Designing a nanobody against a Bradyrhizobium Fic family protein

Target, a Fic family protein from Bradyrhizobium: MSKQGSPFCFPEHIGAQATKLFEELKSNRFFEGLPVTEFAAKSAHFLSELNAIHAFREGNGRSQLSFFAMLAEHAGHPLDLERLNPDAMIASFDGDETDLALIIADLVTA

Starting nanobody binder, numbered sequentially along its chain: DVQLQASGGGSVQAGGSLRLSCVASQNIRIFILMGWYRQVPGSQRERVALIASETALYAGSVEGRFTISRDNAKNSIYLQMNNLKPEDSAVYYCRALRDRSYWGQGTQVTVSS

The two are predicted to dock like this:
């Protein structure tokens, strides 16, 4: 886990694969300034990869969702929390990236 | 528990139109995503169109010709298919996503040249 030079407090208890993924996120400027469609696609890929590397087997999906909500707000694409269904969103992290990208794009506020 | 009933398939000449309907046994607002898929014998089921609460996505091959929509009051989604082509012939399946994917029975679409 790396907290230095980051606007985010990364999840605790992450392995080397997760560290690399977060470093790639940092190098991509946390997806700041991207159009909604591109933000959604890149975020879907990141969340899918993060889910696959076991980082959240030690935590729950609510932690991954909370992190993503903060990332989206920081990136300029705050999520519509009133419409967000946490359990369904968390289940989508384990699913098709195209599904997840559409779900994210739908939840971004204008 | 969750049941999806697809209908509206049939035979049509190329250039024609059809409207598919999918009625859910439950309030469709519980599904984070719904959509239409199609399959020809011997091929993988392919995505045609998806709809979330306010956003839709289409396969490139149908964009501009097909429109997915939802009616929460009728617990239904629809697929309006215009300018149909023989390659659109397939069994069309309705899908809803909550904790997992739920699938309806297919409805056959046959487009003659």
């Amino acid at each position: 886990m790396s907290k230095q030079g980051s606007p985010f407090c990364f999840p605790e208890h992450i392995g080397a694969q997760a560290t690399k993924l977060f470093e790639e996120l940092k190098s991509n400027r946390f997806f700041e300034g991207l159009p909604v469609t591109e933000f959604a696609a890149k975020s879907a890929h990141f969340l899918s990869e993060l889910n696959a590397i076991h980082a959240f087997r030690e935590g729950n999906g609510r932690s991954q969702l909370s992190f993503f909500a903060m990332l989206a707000e920081h990136a300029g694409h705050p999520l519509d929390l009133e419409r967000l269904n946490p359990d369904a969103m968390i289940a989508s992290f384990d699913g098709d990236e195209t599904d997840l990208a559409l779900i994210i794009a739908d939840l971004v506020t204008a | 528990d969750v049941q999806l009933q697809a209908s509206g398939g049939g035979s049509v000449q190329a250039g024609g139109s059809l409207r598919l309907s999918c009625v859910a046994s439950q309030n469709i607002r519980i599904f984070i995503l719904m959509g239409w898929y199609r399959q020809v014998p011997g091929s993988q089921r392919e995505r045609v169109a998806l709809i979330a609460s306010e956003t839709a996505l289409y396969a490139g091959s149908v964009e501009g010709r097909f429109t997915i929509s939802r009616d929460n009051a009728k617990n239904s989604i629809y697929l309006q298919m215009n300018n149909l082509k023989p390659e659109d012939s397939a069994v069309y399946y309705c899908r809803a996503l909550r904790d997992r994917s739920y699938w309806g029975q297919g409805t056959q679409v046959t487009v003659s040249s």

All structures and outcomes here came from computational prediction, and none was measured in an assay.

Step 1. Following I32L, predicted affinity for the target decreased relative to the starting design. The binder's I32, in CDR1, lay against A88 and I103 on the target's helical surface. Leucine reached the same residues, and the binder's L97 gained contact with target D99, so no lost contact explained the decline. Isoleucine branches right next to the backbone and leucine one carbon further out, and that difference in shape may have mattered. The starting design remained the current lead.

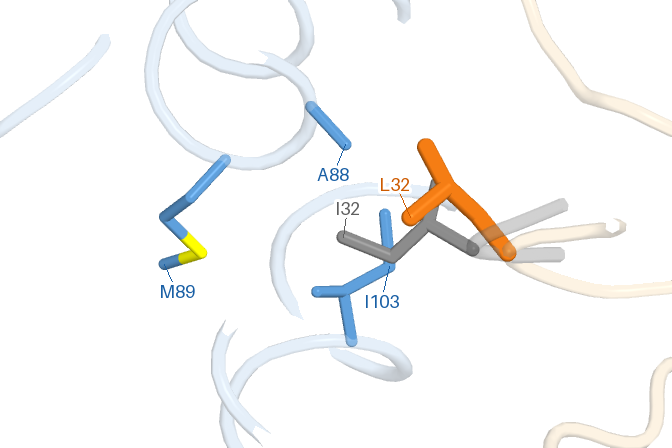
I32L beside target A88, M89 and I103, with the old side chain in gray, the new one in orange and the target's residues in blue. The close-ups each come from a single predicted structure, whose polar contacts are dashed; only those that persist from model to model count as bonds in the text.

Step 2. As a variant of the current lead, L97E was predicted to be a stronger binder. The binder's L97, in CDR3, had only grazed target D99 and I103, and the glutamate made no consistent contact with the target, so the contacts did not account for the gain. Possibly a mostly exposed position was better served by a side chain comfortable in water. L97E was carried forward.

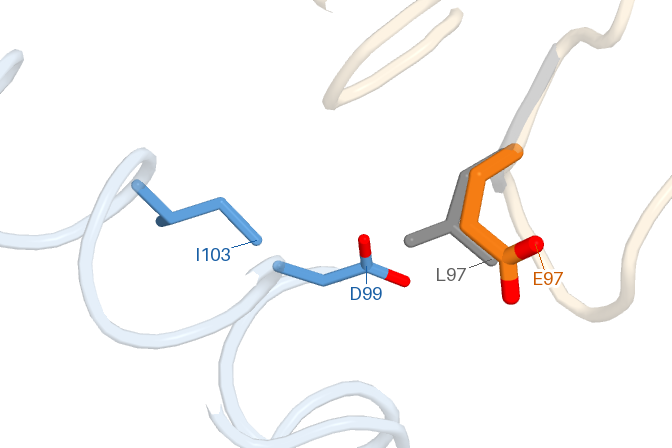
L97E, shown with target D99 and I103.

Step 3. Binding-wise, the T55S variant was about unchanged in the prediction. The binder's T55, in CDR2, had rested on target L102 and D106 and formed backbone and side-chain hydrogen bonds with D106. Serine keeps the hydroxyl but lacks the methyl group, and the variant docked in a different pose, with S55 against target F10. The tie was therefore between different binding modes and did not show that serine could do threonine's job at the original site. T55 was retained.

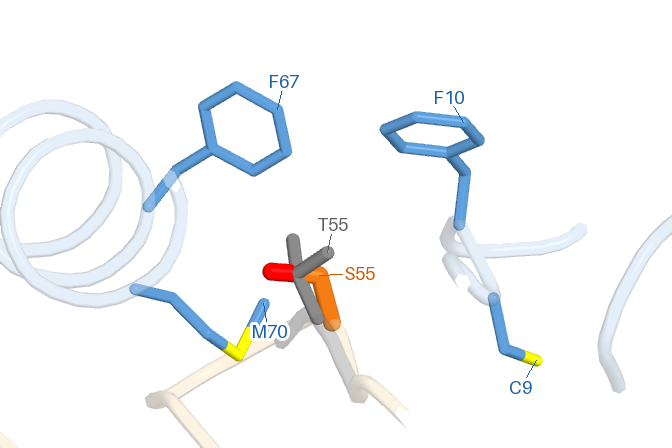
T55S near target C9, F10, F67 and M70, with the old binder overlaid on the new pose.

Step 4. With A56N in place, predicted binding was much weaker than for the current lead. The binder's A56, in CDR2, had made only glancing contact with target L102, and the asparagine variant could not be placed on the target with confidence. So slight a contact hardly explained so large a loss. The larger, polar side chain may have disturbed the loop that presented neighboring T55. The edit was dropped.

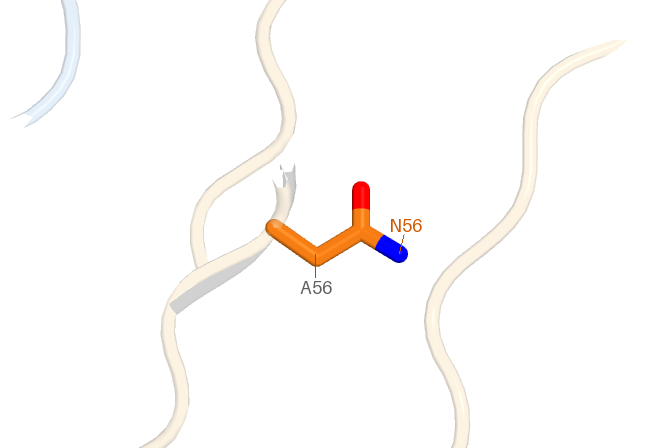
A56N, with the variant overlaid on the earlier design's pose and no target residue near enough to be drawn.

Step 5. For the E54R variant, predicted affinity improved. The binder's E54, in CDR2, had formed a backbone hydrogen bond with target D106. Arginine preserved it and also lay against R83, in a target loop, despite their like charges. Next door, the binder's S53 gained hydrogen bonds to R83 and D106, while its L57 lost contact with target L102. Arginines can stack through their flat guanidinium groups, so that packing, the better-engaged S53 and the removal of an acid near D106 could all have contributed. This variant became the current lead.

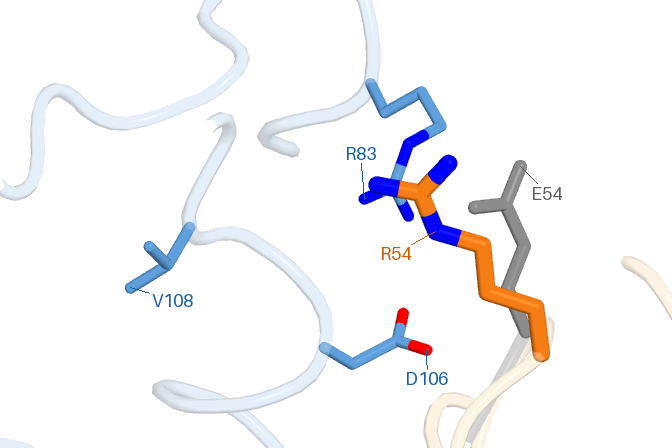
E54R among target R83, D106 and V108.

Step 6. Following R95S, computed affinity decreased sharply against the current lead. The binder's R95, in CDR3, had formed a salt bridge with target D99, whereas the short, neutral serine had no lasting contact with the target. The interface rearranged: the binder's framework residue R47 left target T98 and paired with D99, its L57 moved from T98 to L102, its A52 lost L102, and its I32 picked up target M89. Since a substitute salt bridge did not rescue the design, the charge seemed to be needed specifically from position 95. R95 stayed.

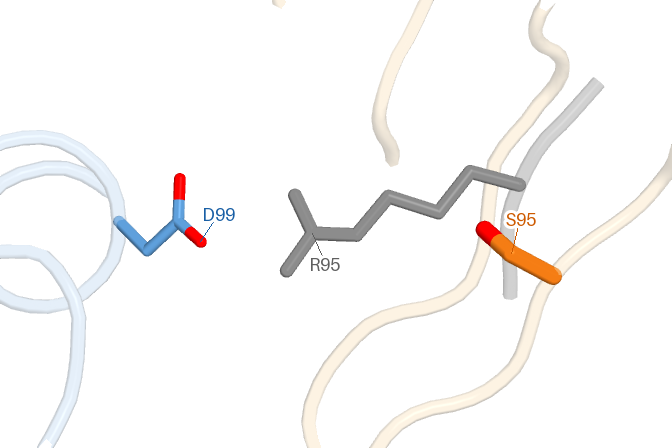
R95S, shown with target D99.

Step 7. L33F was predicted to be a far weaker binder than the current lead. The binder's L33, in CDR1, had nestled against target D99 and I103, a helical turn apart. With phenylalanine there was no reliable pose from which to read new contacts. Both side chains are hydrophobic, so the likely trouble was a rigid, wider ring in a space that suited leucine. The edit was not kept.

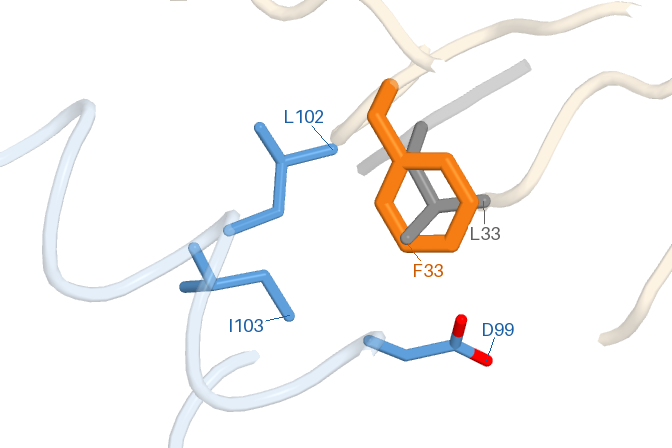
L33F beside target D99, L102 and I103.

Step 8. In terms of predicted binding, the I32T variant was essentially unchanged. Where the binder's isoleucine had packed against target A88 and I103, the smaller threonine only brushed A88. Elsewhere, the binder's L33 gained contact with target L102, and its E97 came close to the like-charged D99. Threonine shares isoleucine's branching next to the backbone, so together with the leucine result this suggested that shape mattered more here than hydrophobic contact. The current lead kept I32.

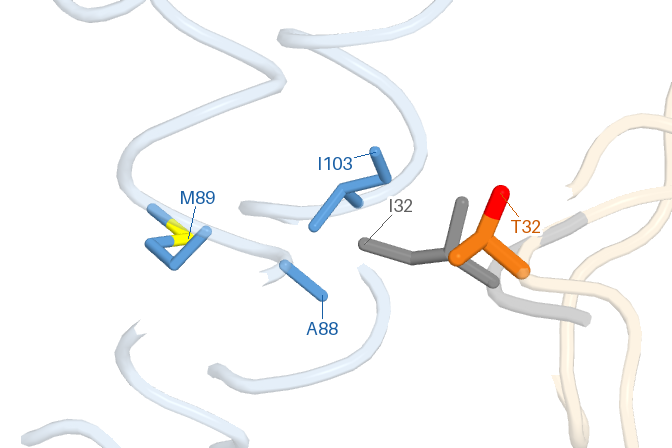
I32T near target A88, M89 and I103.

Step 9. With I51N in place, modelled binding was far weaker than for the current lead. The binder's I51, in CDR2, had been only marginally in touch with target L102, and the variant yielded no trustworthy pose. The direct contact explained little. In nanobodies this isoleucine usually faces into the domain and supports CDR2, so a polar replacement may have loosened the loop from beneath. I51 was retained.

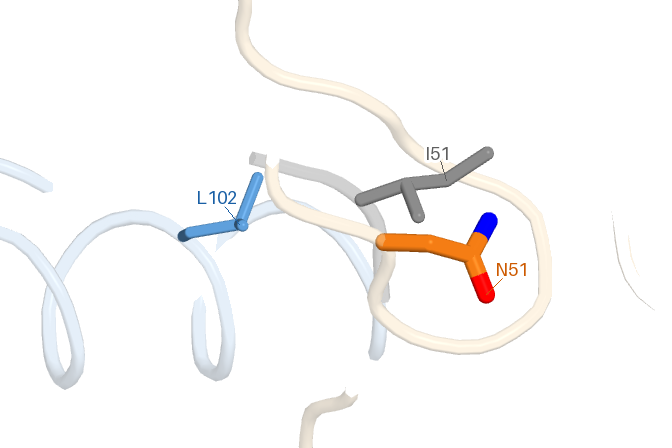
I51N, shown with target L102.

Step 10. For the L50W variant, predicted affinity declined steeply. The binder's L50, in CDR2, had made a leucine-to-leucine hydrophobic contact with target L102, and the tryptophan variant found no convincing docking position. As with phenylalanine at binder position 33, a bulky ring probably could not fit between the nanobody and the target helix. The current lead stood.

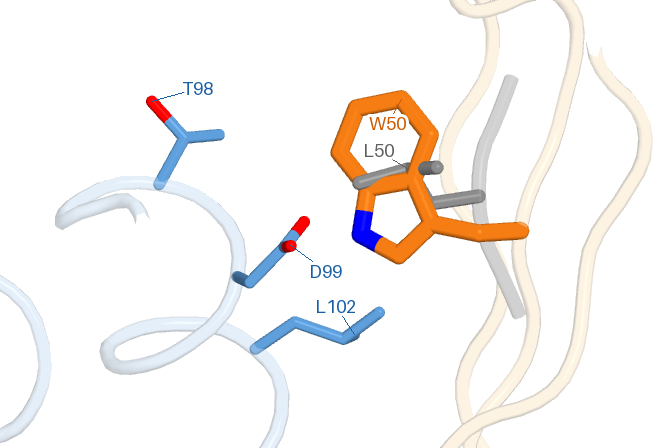
L50W beside target T98, D99 and L102.

Step 11. Following S53E, predicted affinity increased over the current lead. The binder's S53, in CDR2, had hydrogen-bonded to target R83 and D106. Glutamate replaced those bonds with a salt bridge to R83, while sitting close to the like-charged D106. The salt bridge apparently outweighed that repulsion, and the acid may also have eased the crowding of positive charge between binder R54 and target R83. S53E joined L97E and E54R in the current lead.

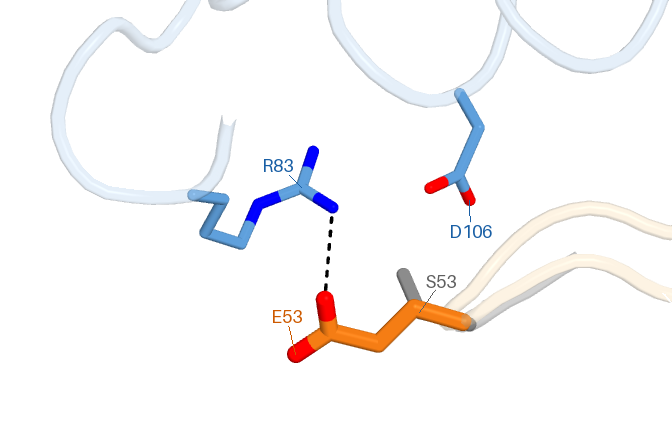
S53E with target R83 and D106.

Step 12. As a variant of the current lead, E53N was expected to be a much weaker binder. Asparagine at this binder position made a backbone hydrogen bond with target D106 and removed the charge repulsion there, but gave up the salt bridge with target R83. Serine, though neutral too, had at least hydrogen-bonded to R83. The results at this position thus pointed to engaging R83 as more valuable than keeping an acid away from D106. E53 stayed.

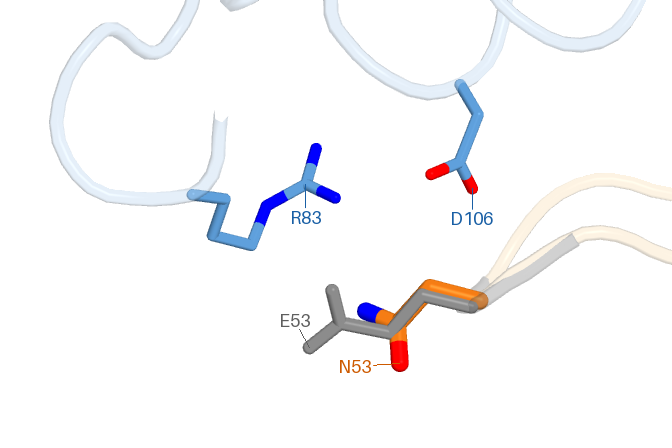
E53N with target R83 and D106.

Step 13. Binding-wise, the I32Y variant was predicted to be impaired. Tyrosine lay against target A88 and I103, just as the binder's isoleucine had, so the contacts again offered no explanation. The result did fit the earlier inference about shape: leucine and tyrosine both lack a branch next to the backbone and both lost ground, while threonine has one and held level. The edit was discarded.

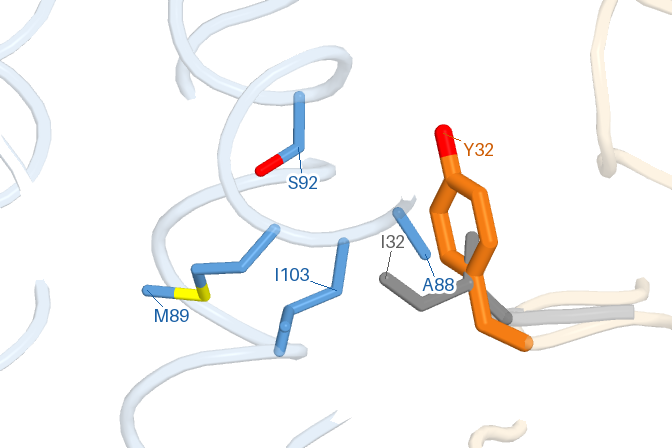
I32Y near target A88, M89, S92 and I103.

Step 14. With R54D in place, computed binding was much weaker than for the current lead. The binder's R54 had packed against target R83 and made a backbone hydrogen bond with D106. Aspartate might have been expected to pair with R83, but the nanobody adopted another pose, with D54 in a salt bridge to target K26. Glutamate at this position had also done less well than arginine, although it held the original site while its neighbor was serine. With E53 now present, another acid probably concentrated too much negative charge near D106. R54 was kept.

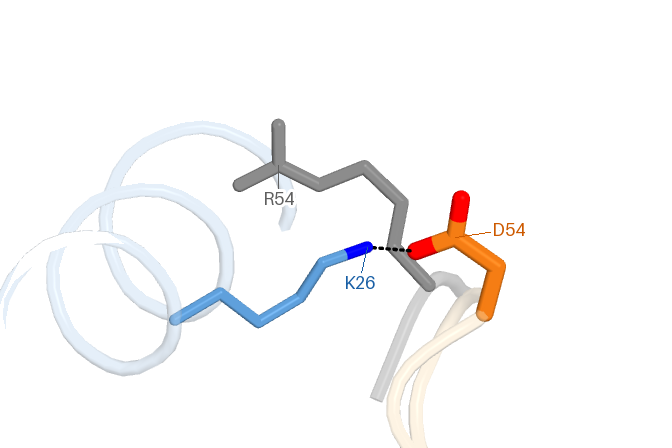
R54D near target K26, with the old binder overlaid on the new pose.

Step 15. For the A52Y variant, predicted affinity fell markedly. The binder's A52, in CDR2, had sat against target L102 and D106. Tyrosine touched both and reached target I103 as well, but the pose shifted. The binder's I32 and L33 lost their hold on I103, and its E53 lost the salt bridge with target R83. The ring seemed to act as a wedge, gaining contact for itself at its neighbors' expense. The current lead was unchanged.

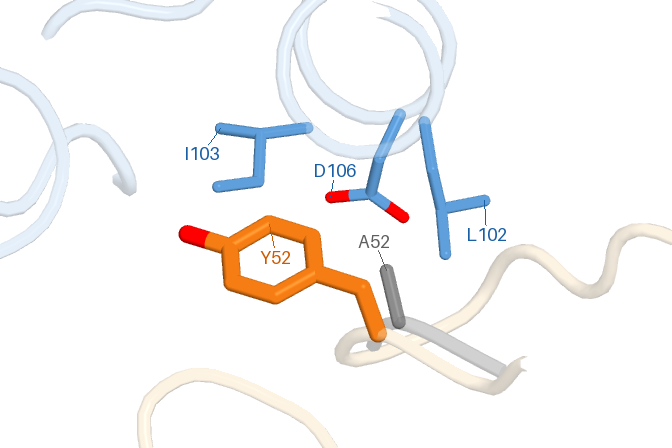
A52Y against target L102, I103 and D106.

Step 16. Following A52K, predicted affinity was far below that of the current lead. Lysine could in principle have paired with target D106, which the binder's alanine had touched along with L102. Instead the nanobody docked differently, with K52 against target V36 and T37. Taken with tyrosine, this suggested that the position had little room for a large side chain, whether aromatic or charged. A52 was retained.

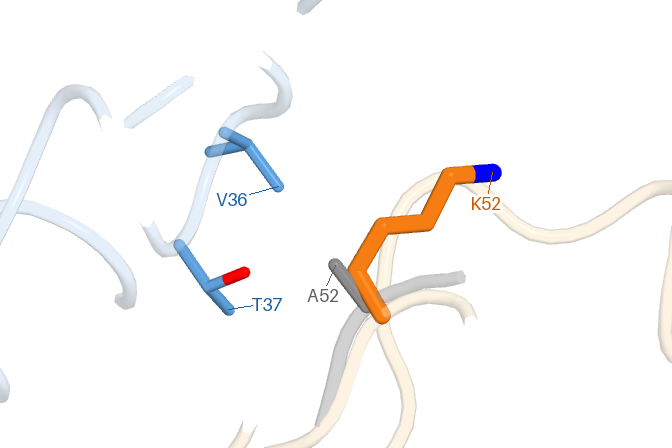
A52K near target V36 and T37, with the old binder overlaid on the new pose.

The best design overall was the one from step 11, carrying S53E, E54R and L97E. It was predicted to bind far better than the starting design, though its modelled interface was only moderately confident.

Final nanobody: DVQLQASGGGSVQAGGSLRLSCVASQNIRIFILMGWYRQVPGSQRERVALIAERTALYAGSVEGRFTISRDNAKNSIYLQMNNLKPEDSAVYYCRAERDRSYWGQGTQVTVSS

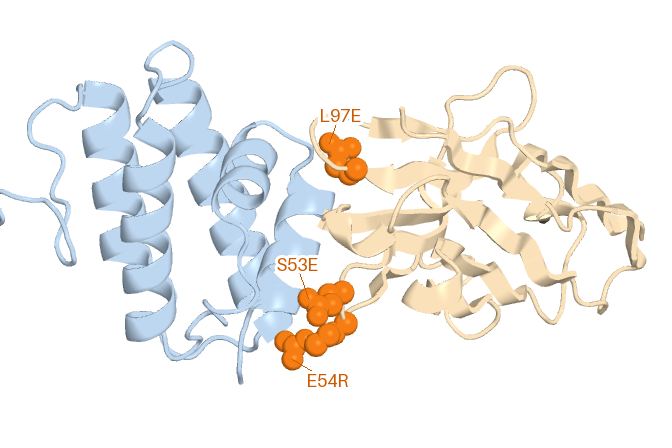
The whole final complex, with the target in pale blue, the binder in pale orange and the side chains that differ from the start as orange spheres.

For this target, the predictions favored compact, nonpolar side chains against the helical surface formed by its A88, T98, D99, L102, I103 and D106. On the binder, that meant leucines at 33 and 50 and a small alanine at 52, with L57 resting on target T98. Binder position 32 did best with isoleucine or threonine, both branched next to the backbone.

Around that packing, the predictions favored specific polar partners: binder R95 for target D99, an acid at binder 53 for target R83, and arginine at binder 54 lying against R83. Binder T55 hydrogen-bonded to target D106, and serine matched it only in another pose. Binder R47 also paired with target D96 in the final model, though that position was never varied, and glutamate was preferred to leucine at binder 97 without any steady contact.

On the binder, the predictions argued against aromatic rings at 32, 33, 50 and 52, leucine at 32, lysine at 52, an acid at 54, and removing the charge at 53 or 95. They also disfavored asparagine in place of I51 or A56, which hardly touched the target but may have kept CDR2 in shape.